The target is the ribonuclease P protein component from Gammaproteobacteria.

Target sequence: MAGATAEAQGFPRTARLTQSRDFRAVFADARRHGDRHFTILVGHGCGETARLGLAVSKRAAPRSVDRSRLKRLIRERFRHHLTRLPVVDVVVMVRPIARQCDNPTLIRSLDKLWQRISGPCESS

Starting minibinder: SNDIYYIIKIIIEIILNEAGLSEEAEEIVRMVREGAKSSDNSLESVRRVLEEAFKEVGLEGSEEYEEVMDWFEELFKMLEEEEEEEQ

The two are predicted to dock like this:
């Protein structure tokens, strides 16, 4: 499995899951990963790189600043792993308990989940 | 039609199974499947089906109900947004 991607180090528009049909496709046939902070749904990709969609409930982010913080964290960690991810579409659902957690805790959680999705097959 | 059902099924399973309400989850999923066959899958129609299903299993107004509805509304909003959410 090739680990290299065309858009290393960045978060291009082609890595964003924005079309409603693409979200629907992920939910229709998702494999589920997660921990107490995040649920990650992984569907078949149809583009050239992994793509990220974000679902942040009001319970997880009641204020716009909370929502922005969580989205930024998730995007940054996704970008960090993007070159190692397979061509899949992912939707990250933020669980309400994540609101109570500081950034280092959420970063550790996200990195473990992204590594699990990437798999140990990547050459290092 | 099946798209909405799968979204709701996943949300219900995640939230209710974690709460130890697996039997209720199965019942609600069944009721939602039946209600989805007769609805136009609009946000309002699905909301009503979910409300009735939770009421039937005795979870009306529960924390689980509120979390399911919150997730459903967020995900439904995302499904209606085509693009250009960012500037």
């Amino acid at each position: 499995m090739a680990g290299a991607t065309a858009e290393a180090q960045g978060f291009p528009r082609t890595a964003r899951l924005t079309q409603s049909r693409d979200f629907r496709a992920v939910f229709a046939d998702a494999r589920r990963h997660g921990d107490r902070h995040f649920t990650i749904l992984v569907g078949h990709g149809c583009g050239e790189t992994a793509r990220l969609g974000l679902a942040v409930s009001k319970r997880a982010a009641p204020r716009s600043v909370d929502r922005s913080r969580l989205k930024r964290l998730i995007r940054e960690r996704f970008r960090h792993h993007l070159t190692r991810l397979p061509v899949v579409d992912v939707v990250v659902m933020v669980r309400p308990i994540a609101r109570q957690c500081d950034n280092p805790t959420l970063i550790r959680s996200l990195d473990k989940l992204w590594q699990r999705i990437s798999g140990p097959c990547e050459s290092s | 039609s099946n798209d909405i059902y799968y979204i709701i099924k996943i949300i219900i399973e995640i939230i209710l199974n974690e709460a130890g309400l697996s039997e209720e989850a199965e019942e609600i999923v069944r009721m939602v499947r039946e209600g989805a066959k007769s609805s136009d899958n609009s946000l309002e129609s699905v909301r009503r089906v979910l409300e009735e299903a939770f009421k039937e299993v005795g979870l009306e107004g529960s924390e689980e109900y509120e979390e399911v509805m919150d997730w459903f509304e967020e995900l439904f909003k995302m499904l209606e947004e085509e693009e250009e959410e960012e500037q």

All structures and outcomes here were computed, with each design judged at its predicted interface, and nothing was measured.

The I14D variant had a predicted affinity similar to that of the starting design, the first baseline. I14, in the binder's first helix, had only grazed target T39, whereas the aspartate formed a salt bridge with target R32. Meanwhile, binder I10 lost contact with target F27, and binder E67 lost its salt bridge to target R95. The gain and losses may have cancelled, and the mutation was not kept.

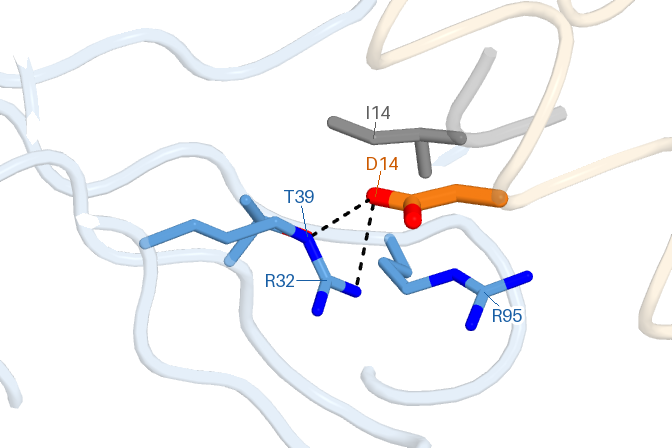
I14D near target R32, T39 and R95, with the old side chain in gray, the new one in orange and target residues in blue. Here and below, any dashes link polar atoms that lie close in one sampled model; the text follows the consensus of the predictions, so the two can differ.

For W71N+L75M, the predicted outcome was a loss of affinity. Both positions lie in the binder's fourth helix, where W71 had covered target A55, S57, M93 and V94, and L75 had rested against target F27. The variant could not be placed reliably on the target. Trading a broad aromatic ring for a small amide plausibly removed packing that this design needed, though the mutations were not separated. The baseline stayed.

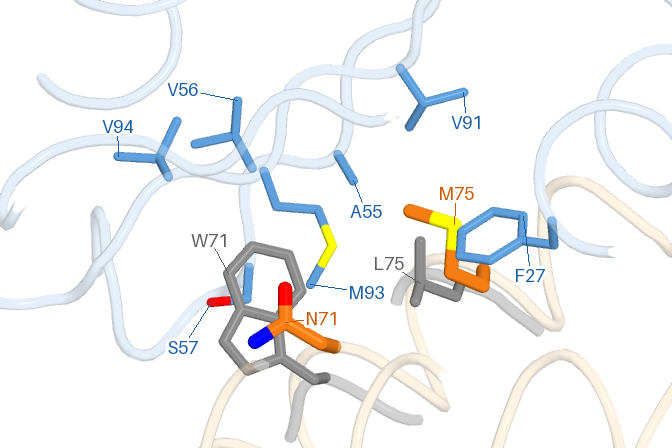
W71N+L75M with target F27, A55, S57, M93 and V94 among the surrounding residues.

I11L+L79V raised the predicted affinity and became the baseline. Binder position 11 only brushed target M93, before and after. In the fourth helix, V79 kept the leucine's contacts with target F23 and R24, added F27, and hydrogen-bonded to R24 through its own backbone. A shorter hydrophobic side chain may have let the helix settle closer to the phenylalanines, but neither mutation was tested alone.

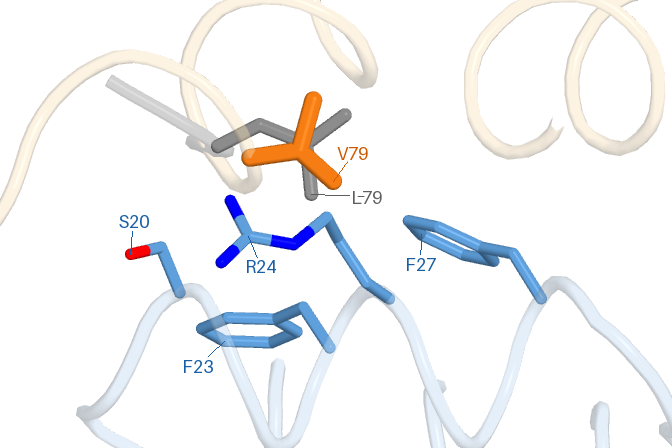
L79V beside target S20, F23, R24 and F27.

W71T strongly disfavored binding in the prediction and was dropped. The tryptophan had spanned target A55, V56, S57, M93 and V94, and with threonine no dependable binding mode emerged. Threonine is far too small to cover that surface, so this baseline probably relied on the ring's bulk.

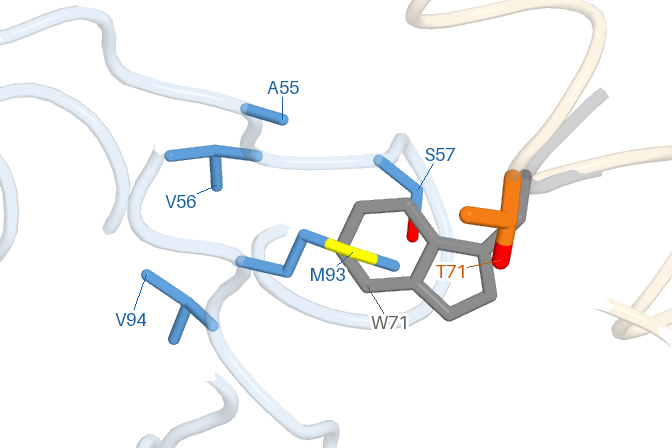
W71T, laid onto the earlier design's pose, with target A55, V56, S57, M93 and V94.

With D70S, the modelled association seemed to deteriorate. D70, in the binder's fourth helix, had hydrogen-bonded to target S57 and the backbone of target R59 while lying against that arginine. Serine kept the contact with R59 but neither hydrogen bond. A carboxylate reaches farther than a hydroxyl and suits a positively charged loop, which likely explained the loss. The aspartate stayed.

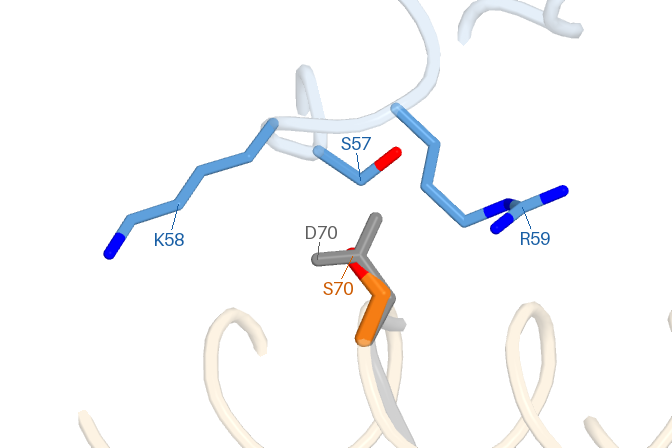
D70S at target S57, K58 and R59.

The D70A+E85D variant was also predicted to bind less strongly than the baseline and was set aside. Alanine still touched target R59 but could not make the aspartate's hydrogen bonds. Position 85, in the binder's tail, had no lasting target contact as either acid. Given the serine result, position 70 was the likelier cause.

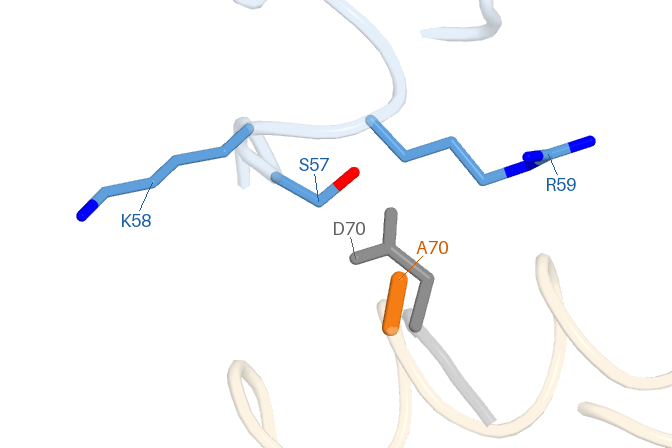
D70A next to target S57, K58 and R59.

E85I gave a higher predicted affinity and was carried forward. Where the glutamate had found no stable partner, the isoleucine lay against target F23, and its backbone hydrogen-bonded to that of target T18. Binder Q87 also gained contact with target G53 and hydrogen bonds with target R75 and the L54 backbone. A hydrophobic side chain may have helped the acidic tail settle onto the target.

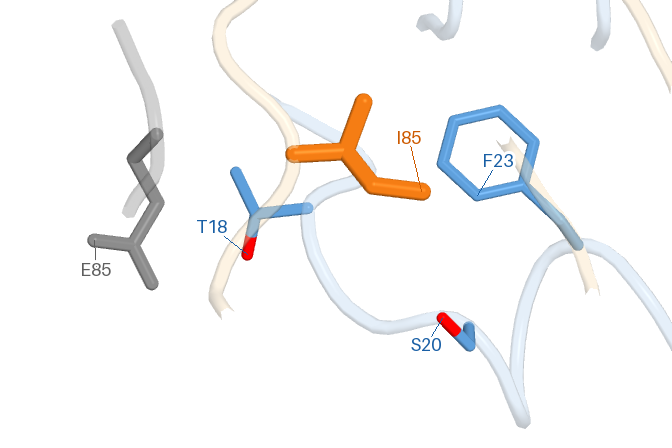
E85I near target T18, S20 and F23, with the old binder laid onto the new pose.

W71N+L75M was then tried on the baseline carrying I11L, L79V and E85I, and the predicted outcome was a gain of affinity. N71 retained only target M93 from the tryptophan's contacts, but M75 reached target A55 and M93 as well as F27. Binder E66 also met target R59, and binder D70 moved against target S57.

The flexible methionine appeared to take over part of the tryptophan's surface. The same pair had lowered predicted affinity in the starting design, so the intervening mutations mattered, perhaps by securing the end of the helix. Both mutations joined the baseline.

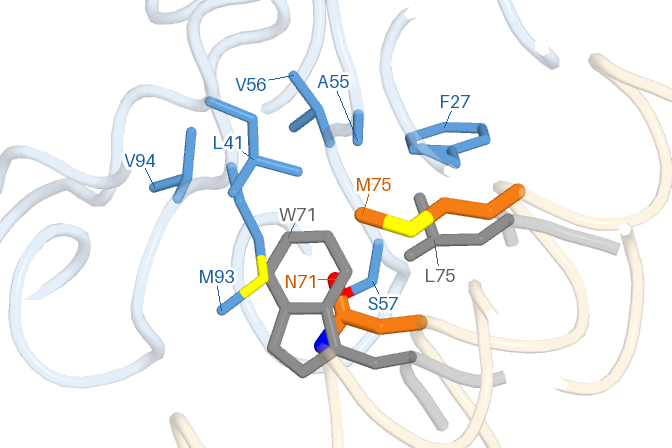
W71N+L75M with target F27, A55, S57 and M93 among the residues drawn.

E13L+V79Q sharply lowered the predicted affinity and was discarded. E13, in the binder's first helix, had formed a salt bridge with target R32, and V79 had sat against target F23, R24 and F27. The variant had no trustworthy placement on the target. Removing a charge pair and putting a polar amide on an aromatic patch could each have hurt.

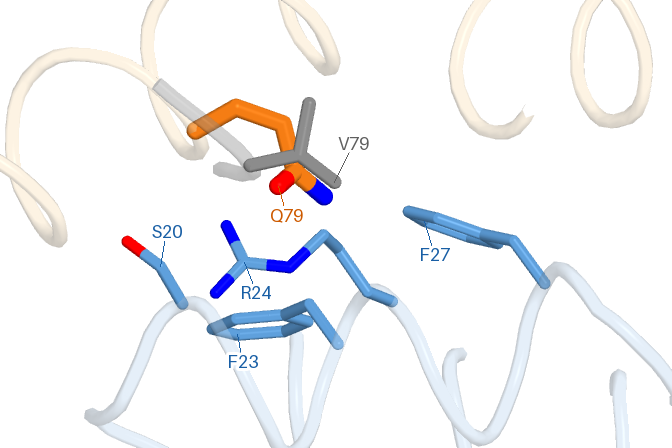
V79Q, laid onto the earlier design's pose, with target S20, F23, R24 and F27.

Y6N, in the binder's first helix, favored binding in the model and entered the baseline. The tyrosine had touched only target A28, while the asparagine touched both A28 and F27. A compact side chain may have fitted more closely against this end of the target helix.

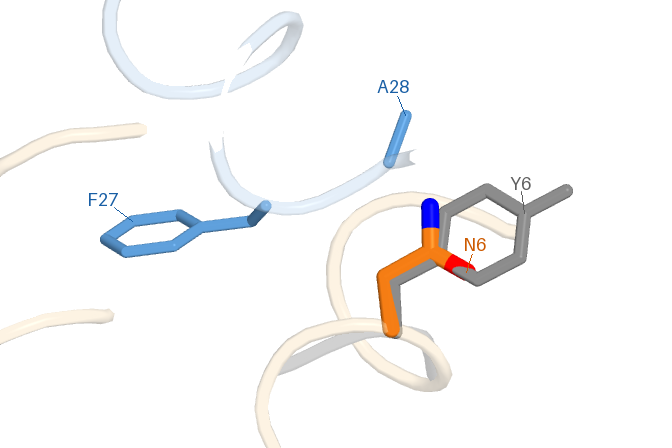
Y6N beside target F27 and A28.

With I14N+V79Q, the predicted association seemed to deteriorate severely, and the baseline stood. Binder I14 had been resting on target T39, and V79 on target F23, R24 and F27, but the variant could not be positioned with any certainty. Position 14 had earlier tolerated aspartate, and both variants containing V79Q had suffered large predicted losses. That made the glutamine the main suspect, although it was never tested alone.

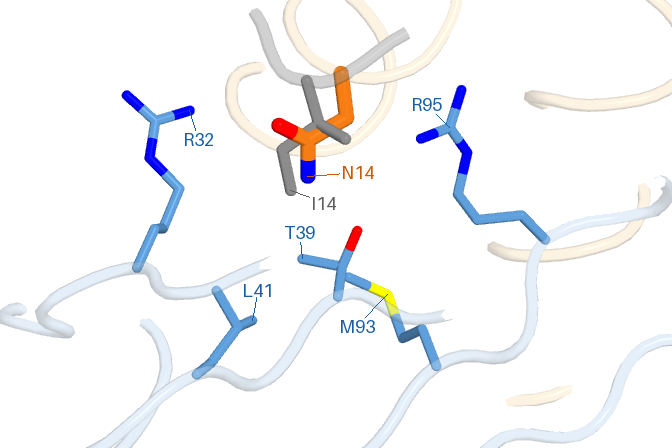
I14N among target R32, T39, L41, M93 and R95.

The I10L variant was expected to bind about as strongly as the baseline and was not adopted. Leucine preserved this first-helix position's contacts with target F27 and L41 and added R32, while binder N6 lost touch with F27. Either aliphatic side chain apparently suited this hydrophobic spot.

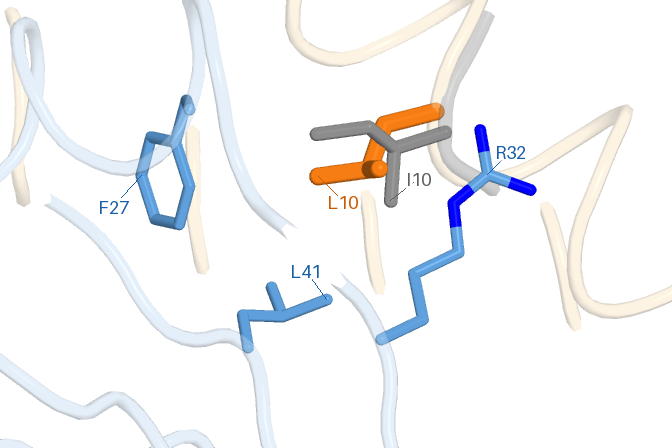
I10L with target F27, R32 and L41.

For E63A, predicted affinity was again similar, so the baseline was unchanged. E63, in the binder's fourth helix, had only skimmed target R59, and alanine made no consistent contact. An acid this peripheral probably contributed little, even near an arginine.

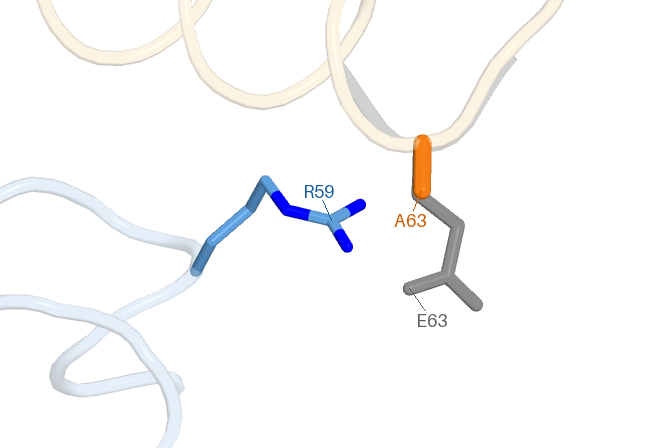
E63A near target R59.

For N6T+D70A, the predicted outcome was a large loss of affinity, and neither mutation was kept. Threonine held on to target A28 but lost F27. D70 had been nestled against target S57, K58 and R59, hydrogen-bonding to the serine and to the backbone of the other two, whereas alanine merely touched R59. Binder E13 also stopped lying against target R32, and binder E74 lost its salt bridge to target R67. The result fitted the earlier losses at position 70, though N6T may have contributed.

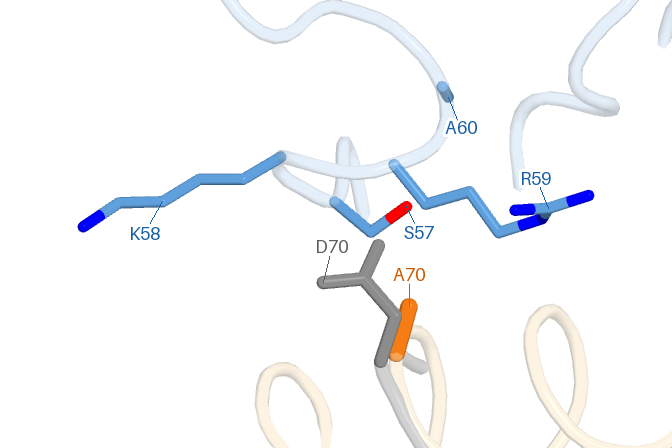
D70A against target S57, K58, R59 and A60.

E66D left the predicted affinity about the same and was not carried forward. The shorter acid in the binder's fourth helix no longer reached target R59. Binder D70 also lost its packing with target S57 and K58 and its hydrogen bond to the K58 backbone. These contacts seemed dispensable, perhaps because D70 still hydrogen-bonded to S57 and the R59 backbone.

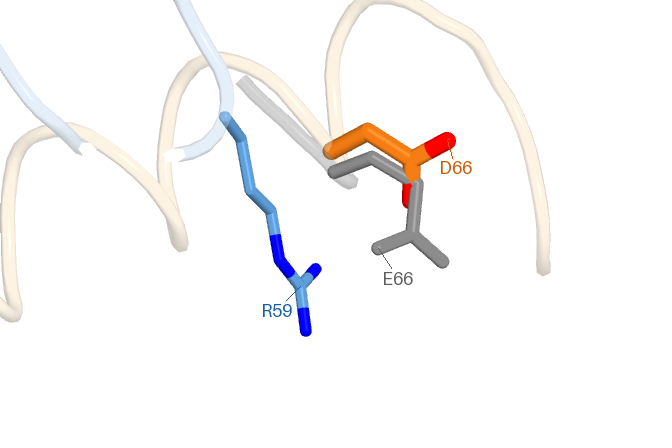
E66D beside target R59.

N6R disfavored binding in the prediction, so the asparagine stayed. Arginine touched target A28 and hydrogen-bonded to its backbone, but gave up F27. Like tyrosine, it may have been too large to fit closely here, and a positive charge would be a poor match for this arginine-rich face.

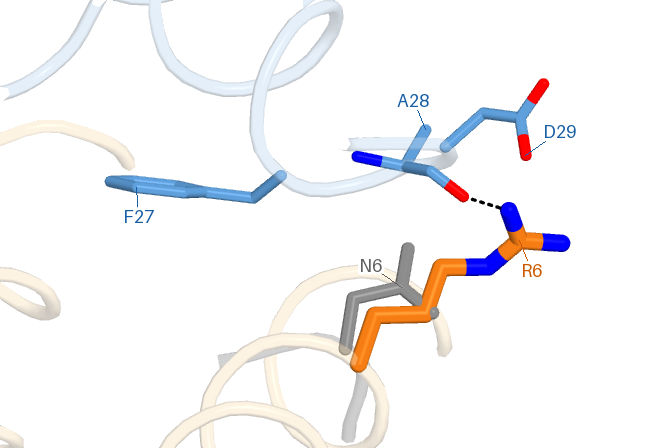
N6R with target F27, A28 and D29.

The best design carried Y6N+I11L+W71N+L75M+L79V+E85I and was predicted to bind far better than the starting one.

Final sequence: SNDIYNIIKILIEIILNEAGLSEEAEEIVRMVREGAKSSDNSLESVRRVLEEAFKEVGLEGSEEYEEVMDNFEEMFKMVEEEEEIEQ

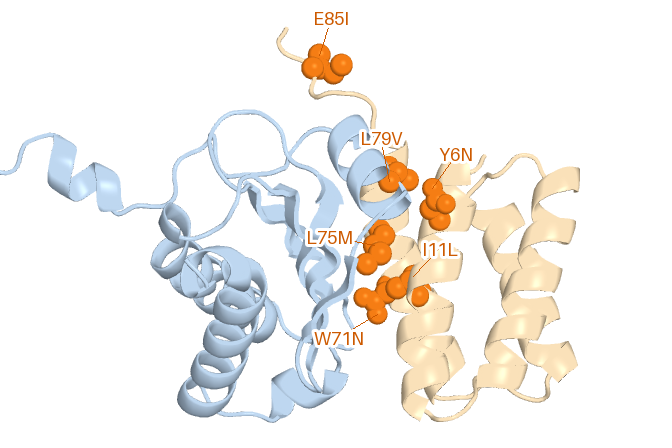
The final complex, with the target in pale blue, the binder in pale orange and the side chains that differ from the start as orange spheres.

Overall, the predictions favored hydrophobic coverage of target F23, F27, L41, A55 and M93, supplied by binder I7, I10, M75, M78 and V79. Position 10 also accepted leucine, and asparagine did best among the residues tried at position 6. Isoleucine was favored at position 85, although its target contacts did not persist in the final model.

The clearest polar requirement was binder D70, hydrogen-bonded to the target's S57–R59 loop. Around the hydrophobic core, binder D3 paired with target R24, E13 with R32, E18 and E67 with R95, and E74 with R67, though none of these acids was tested individually. Binder positions 14, 63 and 66 tolerated the single mutations tried.

The predictions argued against replacing D70, putting arginine at position 6 and, less certainly, putting glutamine at position 79. They also argued against shrinking W71 by itself: a small residue there was favored only alongside M75, in a binder already carrying I11L, L79V and E85I.